The target is a DUF3168 domain-containing protein from Psychrobacter.

Target sequence: MDASKLIKSVLDPIVAGRVYPLKVPETAAAIVKGKPYIVYTPITSIDITTDDGHTGHERVPIQIDVYATTYGEANDTMKLALKQISNNIEGAAFDGRSPFPDPDLYRQTADIRIWGTIF

Starting nanobody, numbered sequentially along the chain: QVQLVESGGGLVQAGGSLRLSCTASGYGYDILDMAWYRQAPGKERELVAAIVGRDDIYYADSVKGRFTISRDNTKNTVSLQMDSLKPEDTAVYYCNAVMLKDGSFEYFEFWGQGTQVTVSS

Computed backbone of the complex, before any changes:
Amino acid sequence: MDASKLIKSVLDPIVAGRVYPLKVPETAAAIVKGKPYIVYTPITSIDITTDDGHTGHERVPIQIDVYATTYGEANDTMKLALKQISNNIEGAAFDGRSPFPDPDLYRQTADIRIWGTIF
Amino acid sequence: QVQLVESGGGLVQAGGSLRLSCTASGYGYDILDMAWYRQAPGKERELVAAIVGRDDIYYADSVKGRFTISRDNTKNTVSLQMDSLKPEDTAVYYCNAVMLKDGSFEYFEFWGQGTQVTVSS
């Protein structure tokens, strides 16, 4: 399963599809305003040390960021996000989460690792 | 590789209706969002209506109650039904899509060439 599309498809139901890789597009800024949204980011360069076994499966480290206008909403949304990942992605690993300071919004950050393919 | 094809523009009298349609095509991409923008001469391009995911819909205040956006996911088509048209609605209307390429953590934005809507008094 394509790692980027897998994480998006699992998280979309939580925030009505306001799930974006890397950053919110400029054209979506009005759509996400005042609503919780999720950004996911690959954390590091992919190490392709499997010399000849190109299995198509890699351990993909991903940072999950939830943004909302209140602390409680950000916290609740992150709880749902991690539950969705746990319930729908076999073998997902969780490395921790924390609130992250942001001048205008409340942000929760979590690090996960999932099995997937990257092209 | 990715194409957005708009149709449905034209000339209409004030109070009339038009239906715009936009079909997105591109192998190896999934659609994240689709939207309609418009640009009148001498003005900045403005967002008119958008659909995020399946059901999160946005309308600009100037068109609420008169315009309806809808999407057919089986054909990757977004439509804008424009009712009770006013001369102020005269503009080039552009289709926009935000798309995720297979295997990428990067989204891409694509624009149609635009379709003229002219509303006469």
């Amino acid at each position: 399963m394509d790692a980027s599309k897998l994480i998006k498809s699992v998280l979309d139901p939580i925030v009505a599809g306001r799930v974006y890789p890397l950053k919110v597009p400029e054209t979506a800024a009005a759509i996400v305003k005042g609503k919780p949204y999720i950004v996911y980011t690959p954390i590091t360069s992919i190490d392709i040390t499997t010399d000849d076994g190109h299995t198509g499966h890699e351990r993909v480290p991903i940072q999950i960021d939830v943004y909302a206008t209140t602390y409680g909403e950000a916290n609740d949304t992150m709880k749902l996000a991690l539950k969705q990942i746990s319930n729908n992605i076999e073998g997902a690993a969780f490395d921790g989460r924390s609130p992250f300071p942001d001048p205008d919004l409340y942000r929760q950050t979590a690090d996960i690792r999932i099995w997937g393919t990257i092209f | 590789q990715v194409q957005l094809v708009e149709s449905g523009g034209g000339l209409v009298q004030a109070g009339g209706s038009l239906r715009l349609s936009c079909t997105a095509s591109g192998y190896g991409y999934d659609i994240l969002d689709m939207a309609w923008y418009r640009q009148a001469p001498g003005k900045e391009r403005e967002l008119v209506a958008a659909i995020v995911g399946r059901d999160d819909i946005y309308y600009a205040d100037s068109v609420k109650g008169r315009f309806t956006i809808s999407r057919d996911n089986t054909k990757n088509t977004v439509s804008l039904q424009m009712d009770s048209l006013k001369p102020e609605d005269t503009a080039v209307y552009y289709c926009n899509a935000v798309m995720l390429k297979d295997g990428s953590f990067e989204y891409f934005e694509f624009w149609g060439q635009g379709t003229q809507v002219t509303v006469s008094s």

All structures and binding outcomes described here are computed predictions, not experimental measurements.

Round 1 puts asparagine in place of the binder's Asp30, which forms a salt bridge with target Lys5, and alanine in place of Val98, which rests against target Pro25. The variant underperforms the starting design in silico, and that design remains the parent. No reliable binding mode emerges. A charge pair and some nonpolar surface are removed together, so either loss could be responsible.

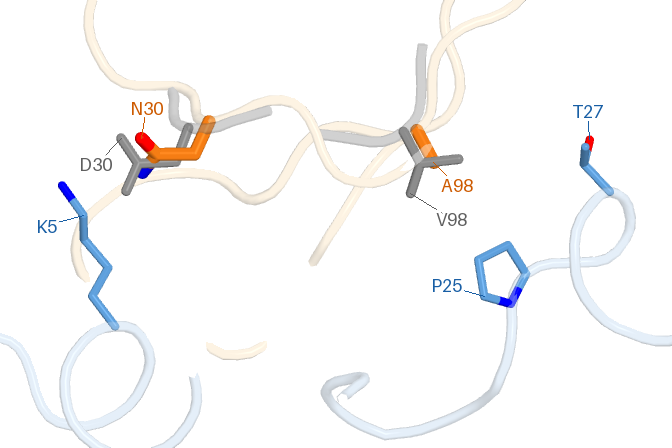
Asparagine in place of Asp30 and alanine in place of Val98 near target Lys5, Pro25 and Thr27, with old side chains gray, new ones orange and target residues blue. These views use one predicted model apiece and draw its polar contacts as dashes; a bond that most other predictions lack is treated as absent in the text.

Round 2 introduces serine in place of Asp30, isoleucine in place of Val52 and glutamate in place of Tyr107. In the parent, these meet the target at Lys5, at Gly17 and Ile31, and at Lys23 and Pro25, respectively. The result is a far poorer predicted binder and is discarded. Its placement is uncertain. Replacing a ring that lies against proline with a carboxylate is a plausible cost, although no mutation is isolated.

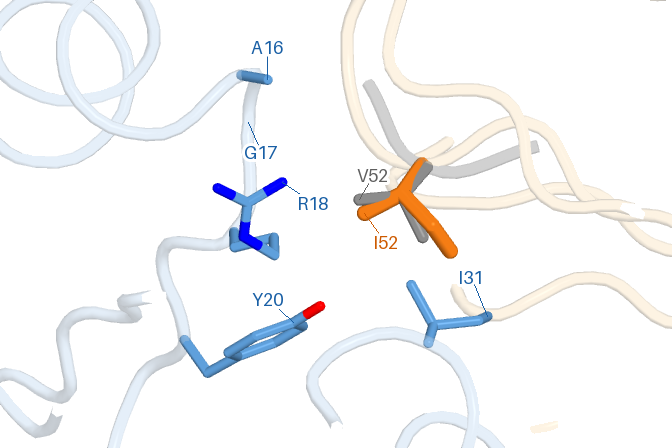
Isoleucine in place of Val52, with target Ala16, Gly17, Arg18, Tyr20 and Ile31.

Round 3 tests glutamate in place of the binder's Leu100, a CDR3 residue that only grazes target Ser4, Lys5, Pro21 and Tyr40. This variant is expected to be a much weaker binder, and leucine stays. The complex cannot be modelled with confidence. Despite its light contacts, the leucine may fill a sheltered space where a charge is costly to bury.

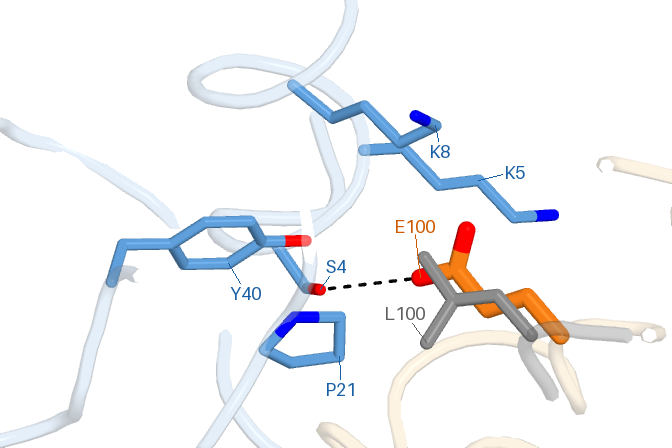
Glutamate in place of Leu100, with target Ser4, Lys5, Lys8, Pro21 and Tyr40.

Round 4 places isoleucine in place of the binder's Phe105, whose ring sits among target Ala3, Ser4, Tyr40, Pro42, Val60, Ile62 and Ile118. The mutant underperforms the parent by a wide margin in silico and is dropped. It has no dependable docked position. Hydrophobicity alone seems insufficient here, perhaps because a branched side chain fits the pocket less well than a flat ring.

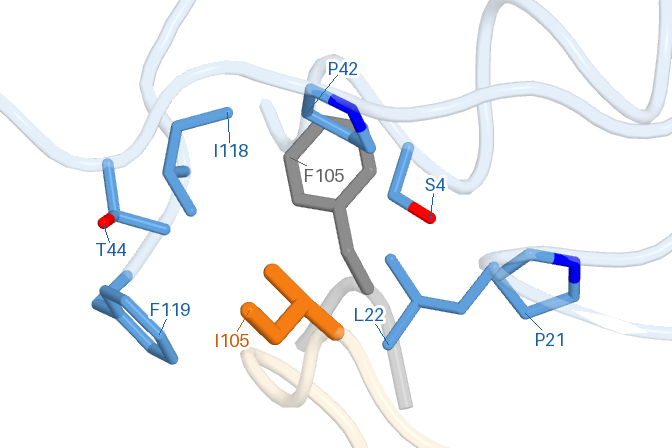
Isoleucine in place of Phe105, with target Ser4, Pro21, Leu22, Pro42, Ile118 and Phe119.

Round 5 combines isoleucine in place of Val52, which touches target Gly17 and Ile31, with valine in place of Gly103, whose backbone hydrogen-bonds to target Asp2. Predicted binding is essentially unchanged, so the parent is kept. Ile52 contacts target Ala28 and Ile31, while Val103 retains the backbone bond and adds packing against target Asp2, Thr117, Ile118 and Phe119. The extra contact brings no net benefit. Since isoleucine is tolerated here, the other mutations probably explain the loss in round 2.

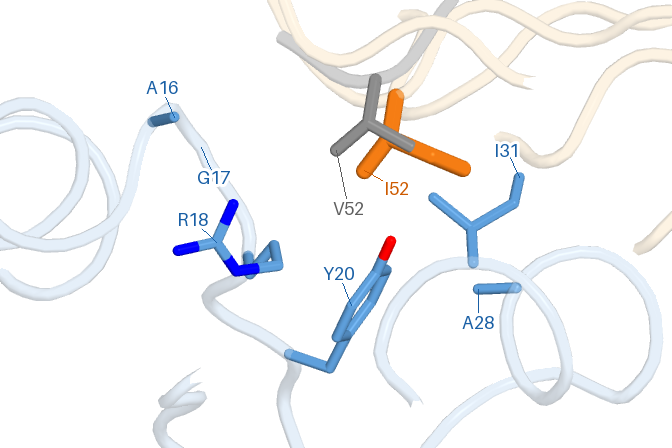
Isoleucine in place of Val52, with target Ala16, Gly17, Arg18, Tyr20, Ala28 and Ile31.

In round 6, the only mutation is phenylalanine in place of the binder's Val52, again beside target Gly17 and Ile31. A far poorer predicted binder results, and it is set aside. With no trustworthy complex to inspect, the likeliest explanation is that the ring is too large for a space that accepts valine or isoleucine.

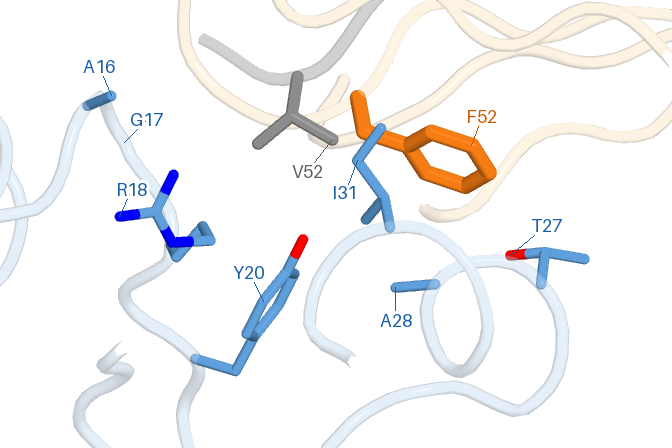
Phenylalanine in place of Val52, with target Ala16, Gly17, Tyr20, Ala28 and Ile31.

Round 7 pairs glutamate in place of Asp30, the salt-bridge partner of target Lys5, with proline in place of Leu100, which brushes target Ser4, Lys5, Pro21 and Tyr40. Much weaker binding is expected, and neither mutation is kept. The binding mode is unresolved. Glutamate preserves the charge, so suspicion falls on proline, which could distort CDR3, but the effects are not separated.

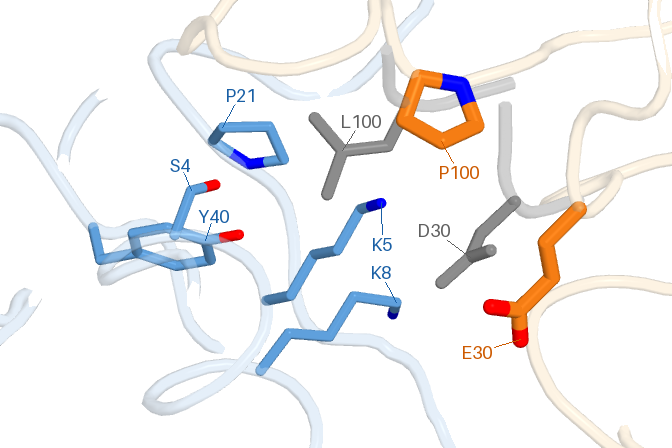
Proline in place of Leu100 and glutamate in place of Asp30, with target Ser4, Lys5, Lys8, Pro21 and Tyr40.

Round 8 introduces histidine in place of Phe105, in the target pocket around Tyr40 and Pro42, and tryptophan in place of Tyr107, which lies against target Lys23 and Pro25. The variant greatly outperforms the parent in silico and replaces it. His105 touches only target Pro42 and Ile118. Trp107, however, spreads across target Tyr20, Pro21, Lys23 and Pro25 and hydrogen-bonds to the Lys23 backbone. Elsewhere, the binder's Gly28 and Arg54 gain backbone hydrogen bonds to target Lys5 and Ala16, respectively. The broad indole is the likelier source of the gain, though it is not tested alone.

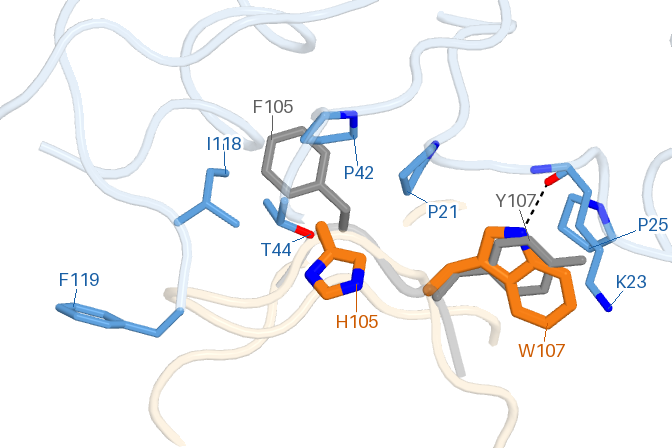
Histidine in place of Phe105 and tryptophan in place of Tyr107, with target Pro21, Lys23, Pro25, Pro42 and Ile118.

Round 9 tests threonine in place of the binder's Val52, which in this parent contacts target Ala28 and Ile31. This is a better predicted binder and becomes the parent. Thr52 sits against target Gly17 and Ile31 and hydrogen-bonds to the backbone of target Ala16. Nearby, the binder's Arg54 loses its own bond to Ala16 but settles against target Asp12 and Pro13. Threonine probably suits the site because it keeps valine's size while offering a hydroxyl to the exposed backbone.

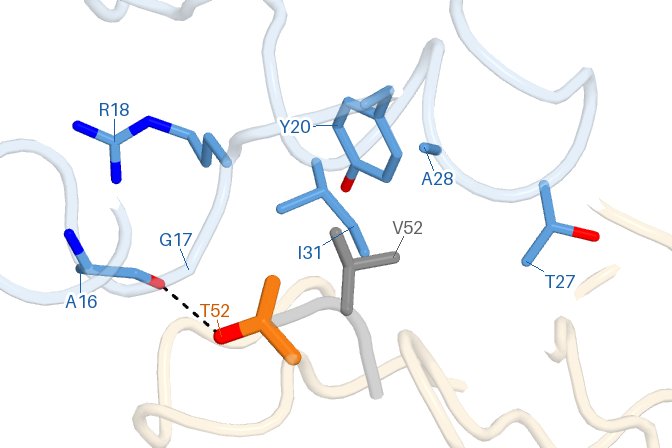
Threonine in place of Val52, with target Ala16, Gly17, Arg18, Tyr20 and Ile31.

Round 10 puts threonine in place of Asp30, tyrosine in place of Arg54 and tyrosine in place of His105. Beforehand, Asp30 pairs with target Lys5, Arg54 lies over target Asp12, Pro13, Ala16 and Gly17, and His105 touches target Pro42. The triple mutant is expected to be a stronger binder and is carried forward. Thr30 gives up the salt bridge, and Tyr54 covers the same patch as arginine. Tyr105 reaches target Ser4, Pro21, Leu22, Tyr40, Pro42 and Phe119, while the binder's Trp107 adds a bond to the target Pro21 backbone. A refilled pocket may explain the gain, but credit cannot be assigned. The Asp30 salt bridge appears dispensable in this background.

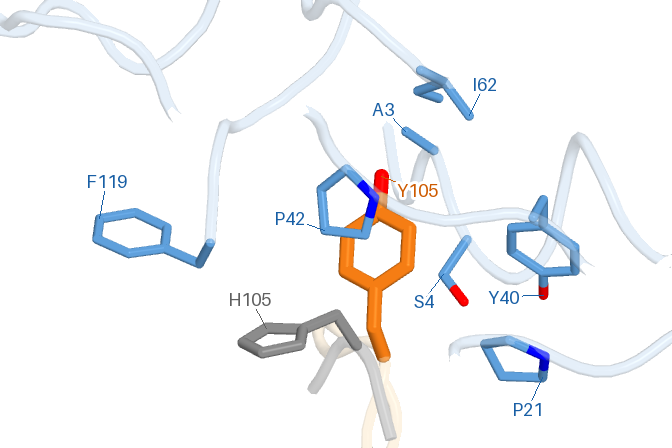
Tyrosine in place of His105, with target Ser4, Pro21, Tyr40, Pro42 and Phe119.

Round 11 tries arginine in place of the binder's Tyr58, a CDR2 residue resting on target Ala30 and Ile31. The variant performs on a par with the parent in silico and is not adopted. Arg58 keeps those contacts and hydrogen-bonds to the backbone of target Ala30 and Lys33, but it also approaches target Lys35. Repulsion between the positive charges may cancel the new bonds.

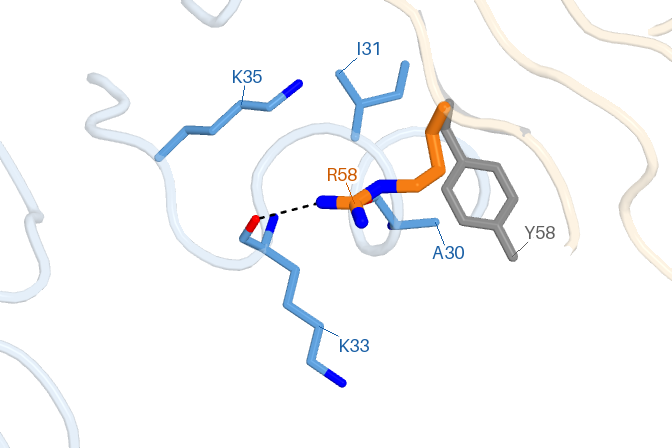
Arginine in place of Tyr58, with target Ala30, Ile31, Lys33 and Lys35.

Round 12 combines serine in place of Asp33, which contacts and hydrogen-bonds to target Tyr20, with tryptophan in place of Tyr54, which covers target Asp12, Pro13, Ala16 and Gly17. The pair gives a much poorer predicted binder, so the parent stands. Trp54 holds the same patch and adds a bond to target Asp12. Ser33 no longer reaches target Tyr20, and the binder's Tyr37 and Asn96 lose their bonds to target Thr27. This points to the loss of Asp33 as the larger cost, without proving it.

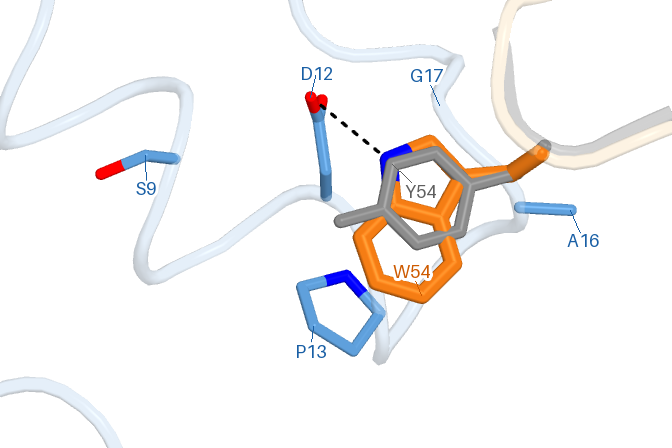
Tryptophan in place of Tyr54, with target Ser9, Asp12, Pro13, Ala16 and Gly17.

Round 13 puts phenylalanine in place of both Tyr54, on the target patch around Pro13, and Tyr105, in the target pocket around Tyr40 and Pro42. Expected binding is about the same, and the parent is retained. Phe54 preserves the earlier contacts, while Phe105 exchanges target Phe119 for Ile62 and Ile118. The rings seem to matter more than their hydroxyls.

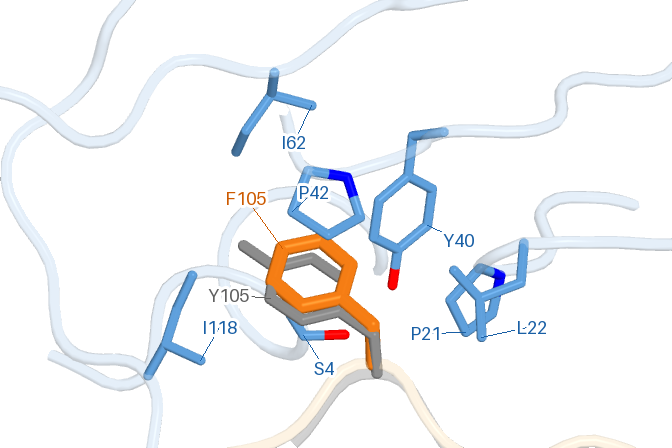
Phenylalanine in place of Tyr105, with target Ser4, Pro21, Leu22, Tyr40, Pro42, Ile62 and Ile118.

Round 14 tests histidine in place of the binder's Gly103, which bonds through its backbone to target Asp2. The variant is neither a better nor a poorer predicted binder, and glycine stays. His103 maintains the bond and leans against target Asp2. As with valine earlier, the side chain seems to add little to a backbone interaction.

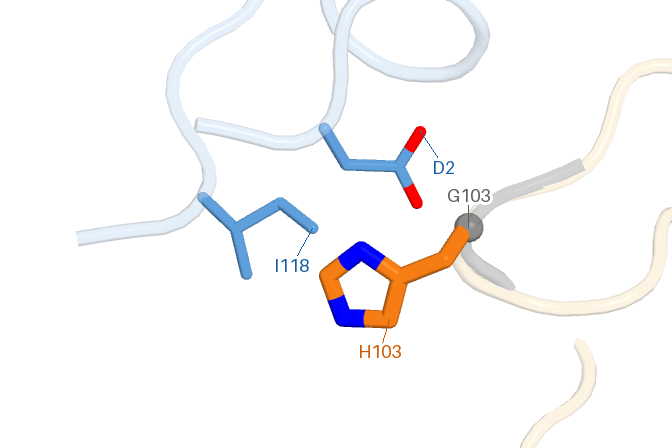
Histidine in place of Gly103, with target Asp2 and Ile118.

Round 15 introduces tyrosine in place of Leu32, phenylalanine in place of Asp33 and isoleucine in place of Tyr58. The original residues meet the target at Lys8, at Tyr20, and at Ala30 and Ile31, respectively. In silico, the variant strongly underperforms the parent and is rejected. No credible complex is obtained. Adjacent new rings may crowd CDR1, and phenylalanine cannot replace the hydrogen bond to target Tyr20, but the individual effects are unknown.

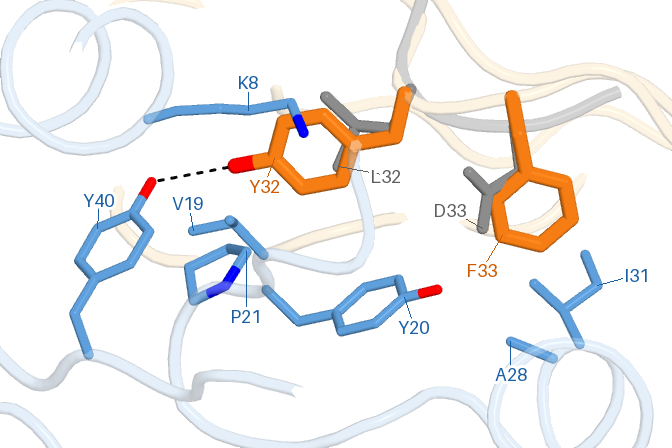
Tyrosine in place of Leu32 and phenylalanine in place of Asp33, with target Lys8, Val19, Tyr20, Pro21 and Tyr40.

Round 16 examines phenylalanine in place of the binder's Tyr105 on its own, where tyrosine touches target Ser4, Pro21, Leu22, Tyr40, Pro42 and Phe119. Predicted binding stays level, and the parent is unchanged. Phe105 keeps most of these contacts, trading target Phe119 for Ile62. Together with round 13, this suggests that the hydroxyl is optional at both binder positions 54 and 105.

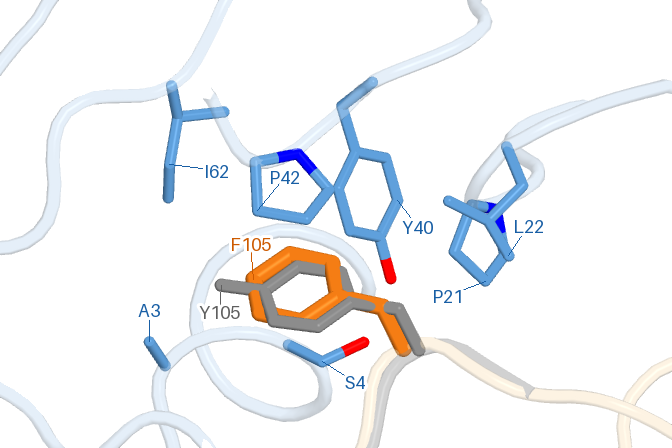
Phenylalanine in place of Tyr105, with target Ser4, Pro21, Leu22, Tyr40, Pro42 and Ile62.

Round 17 pairs threonine in place of Tyr54, which spans target Asp12, Pro13, Ala16 and Gly17, with alanine in place of Ser104, whose backbone bonds to target Ser4. The variant is expected to be a far weaker binder and is not kept. Ala104 retains its bond. Thr54 hydrogen-bonds to the backbone of target Ala16 and Gly17 but no longer covers Asp12 and Pro13, and the binder's Tyr105 loses target Pro21 and Leu22. A short side chain at position 54 may sacrifice too much packing, although the alanine could also unsettle CDR3.

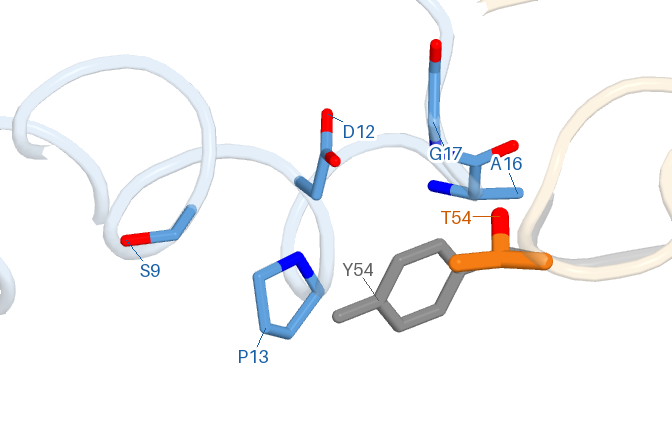
Threonine in place of Tyr54, with target Ser9, Asp12, Pro13, Ala16 and Gly17.

The best design is that of round 10, which carries Thr30, Thr52, Tyr54, Tyr105 and Trp107. It is a far better predicted binder than the starting nanobody, and its interface is modelled with confidence.

Final sequence: QVQLVESGGGLVQAGGSLRLSCTASGYGYTILDMAWYRQAPGKERELVAAITGYDDIYYADSVKGRFTISRDNTKNTVSLQMDSLKPEDTAVYYCNAVMLKDGSYEWFEFWGQGTQVTVSS

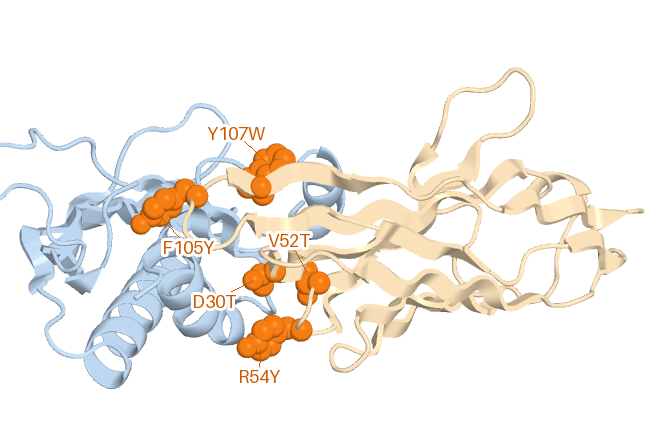
The final complex, with the target pale blue, the binder pale orange and side chains that differ from the start as orange spheres.

For this target, the predictions favor aromatic anchors in CDR3: tyrosine or phenylalanine at binder position 105, in the pocket around target Tyr40 and Pro42, and tryptophan at 107, along target Pro21 to Pro25. In CDR2, they favor a small hydroxyl-bearing residue at 52 for the target Ala16 backbone, and a large side chain such as tyrosine or phenylalanine at 54 to cover target Asp12 and Pro13. The best design also keeps polar links from binder to target: Asp33 to Tyr20, Asp56 to Arg18 and Lys35, Asp102 to Lys5, and Tyr37, Asn96 and Glu109 to Thr27. Binder positions 58 and 103 allow some variation without predicted gain.

The predictions disfavor phenylalanine at binder position 52, glutamate at 100 and isoleucine at 105. With less certainty, because other mutations accompany them, they also disfavor replacing Asp33, shortening the side chain at 54, proline at 100 and glutamate at 107.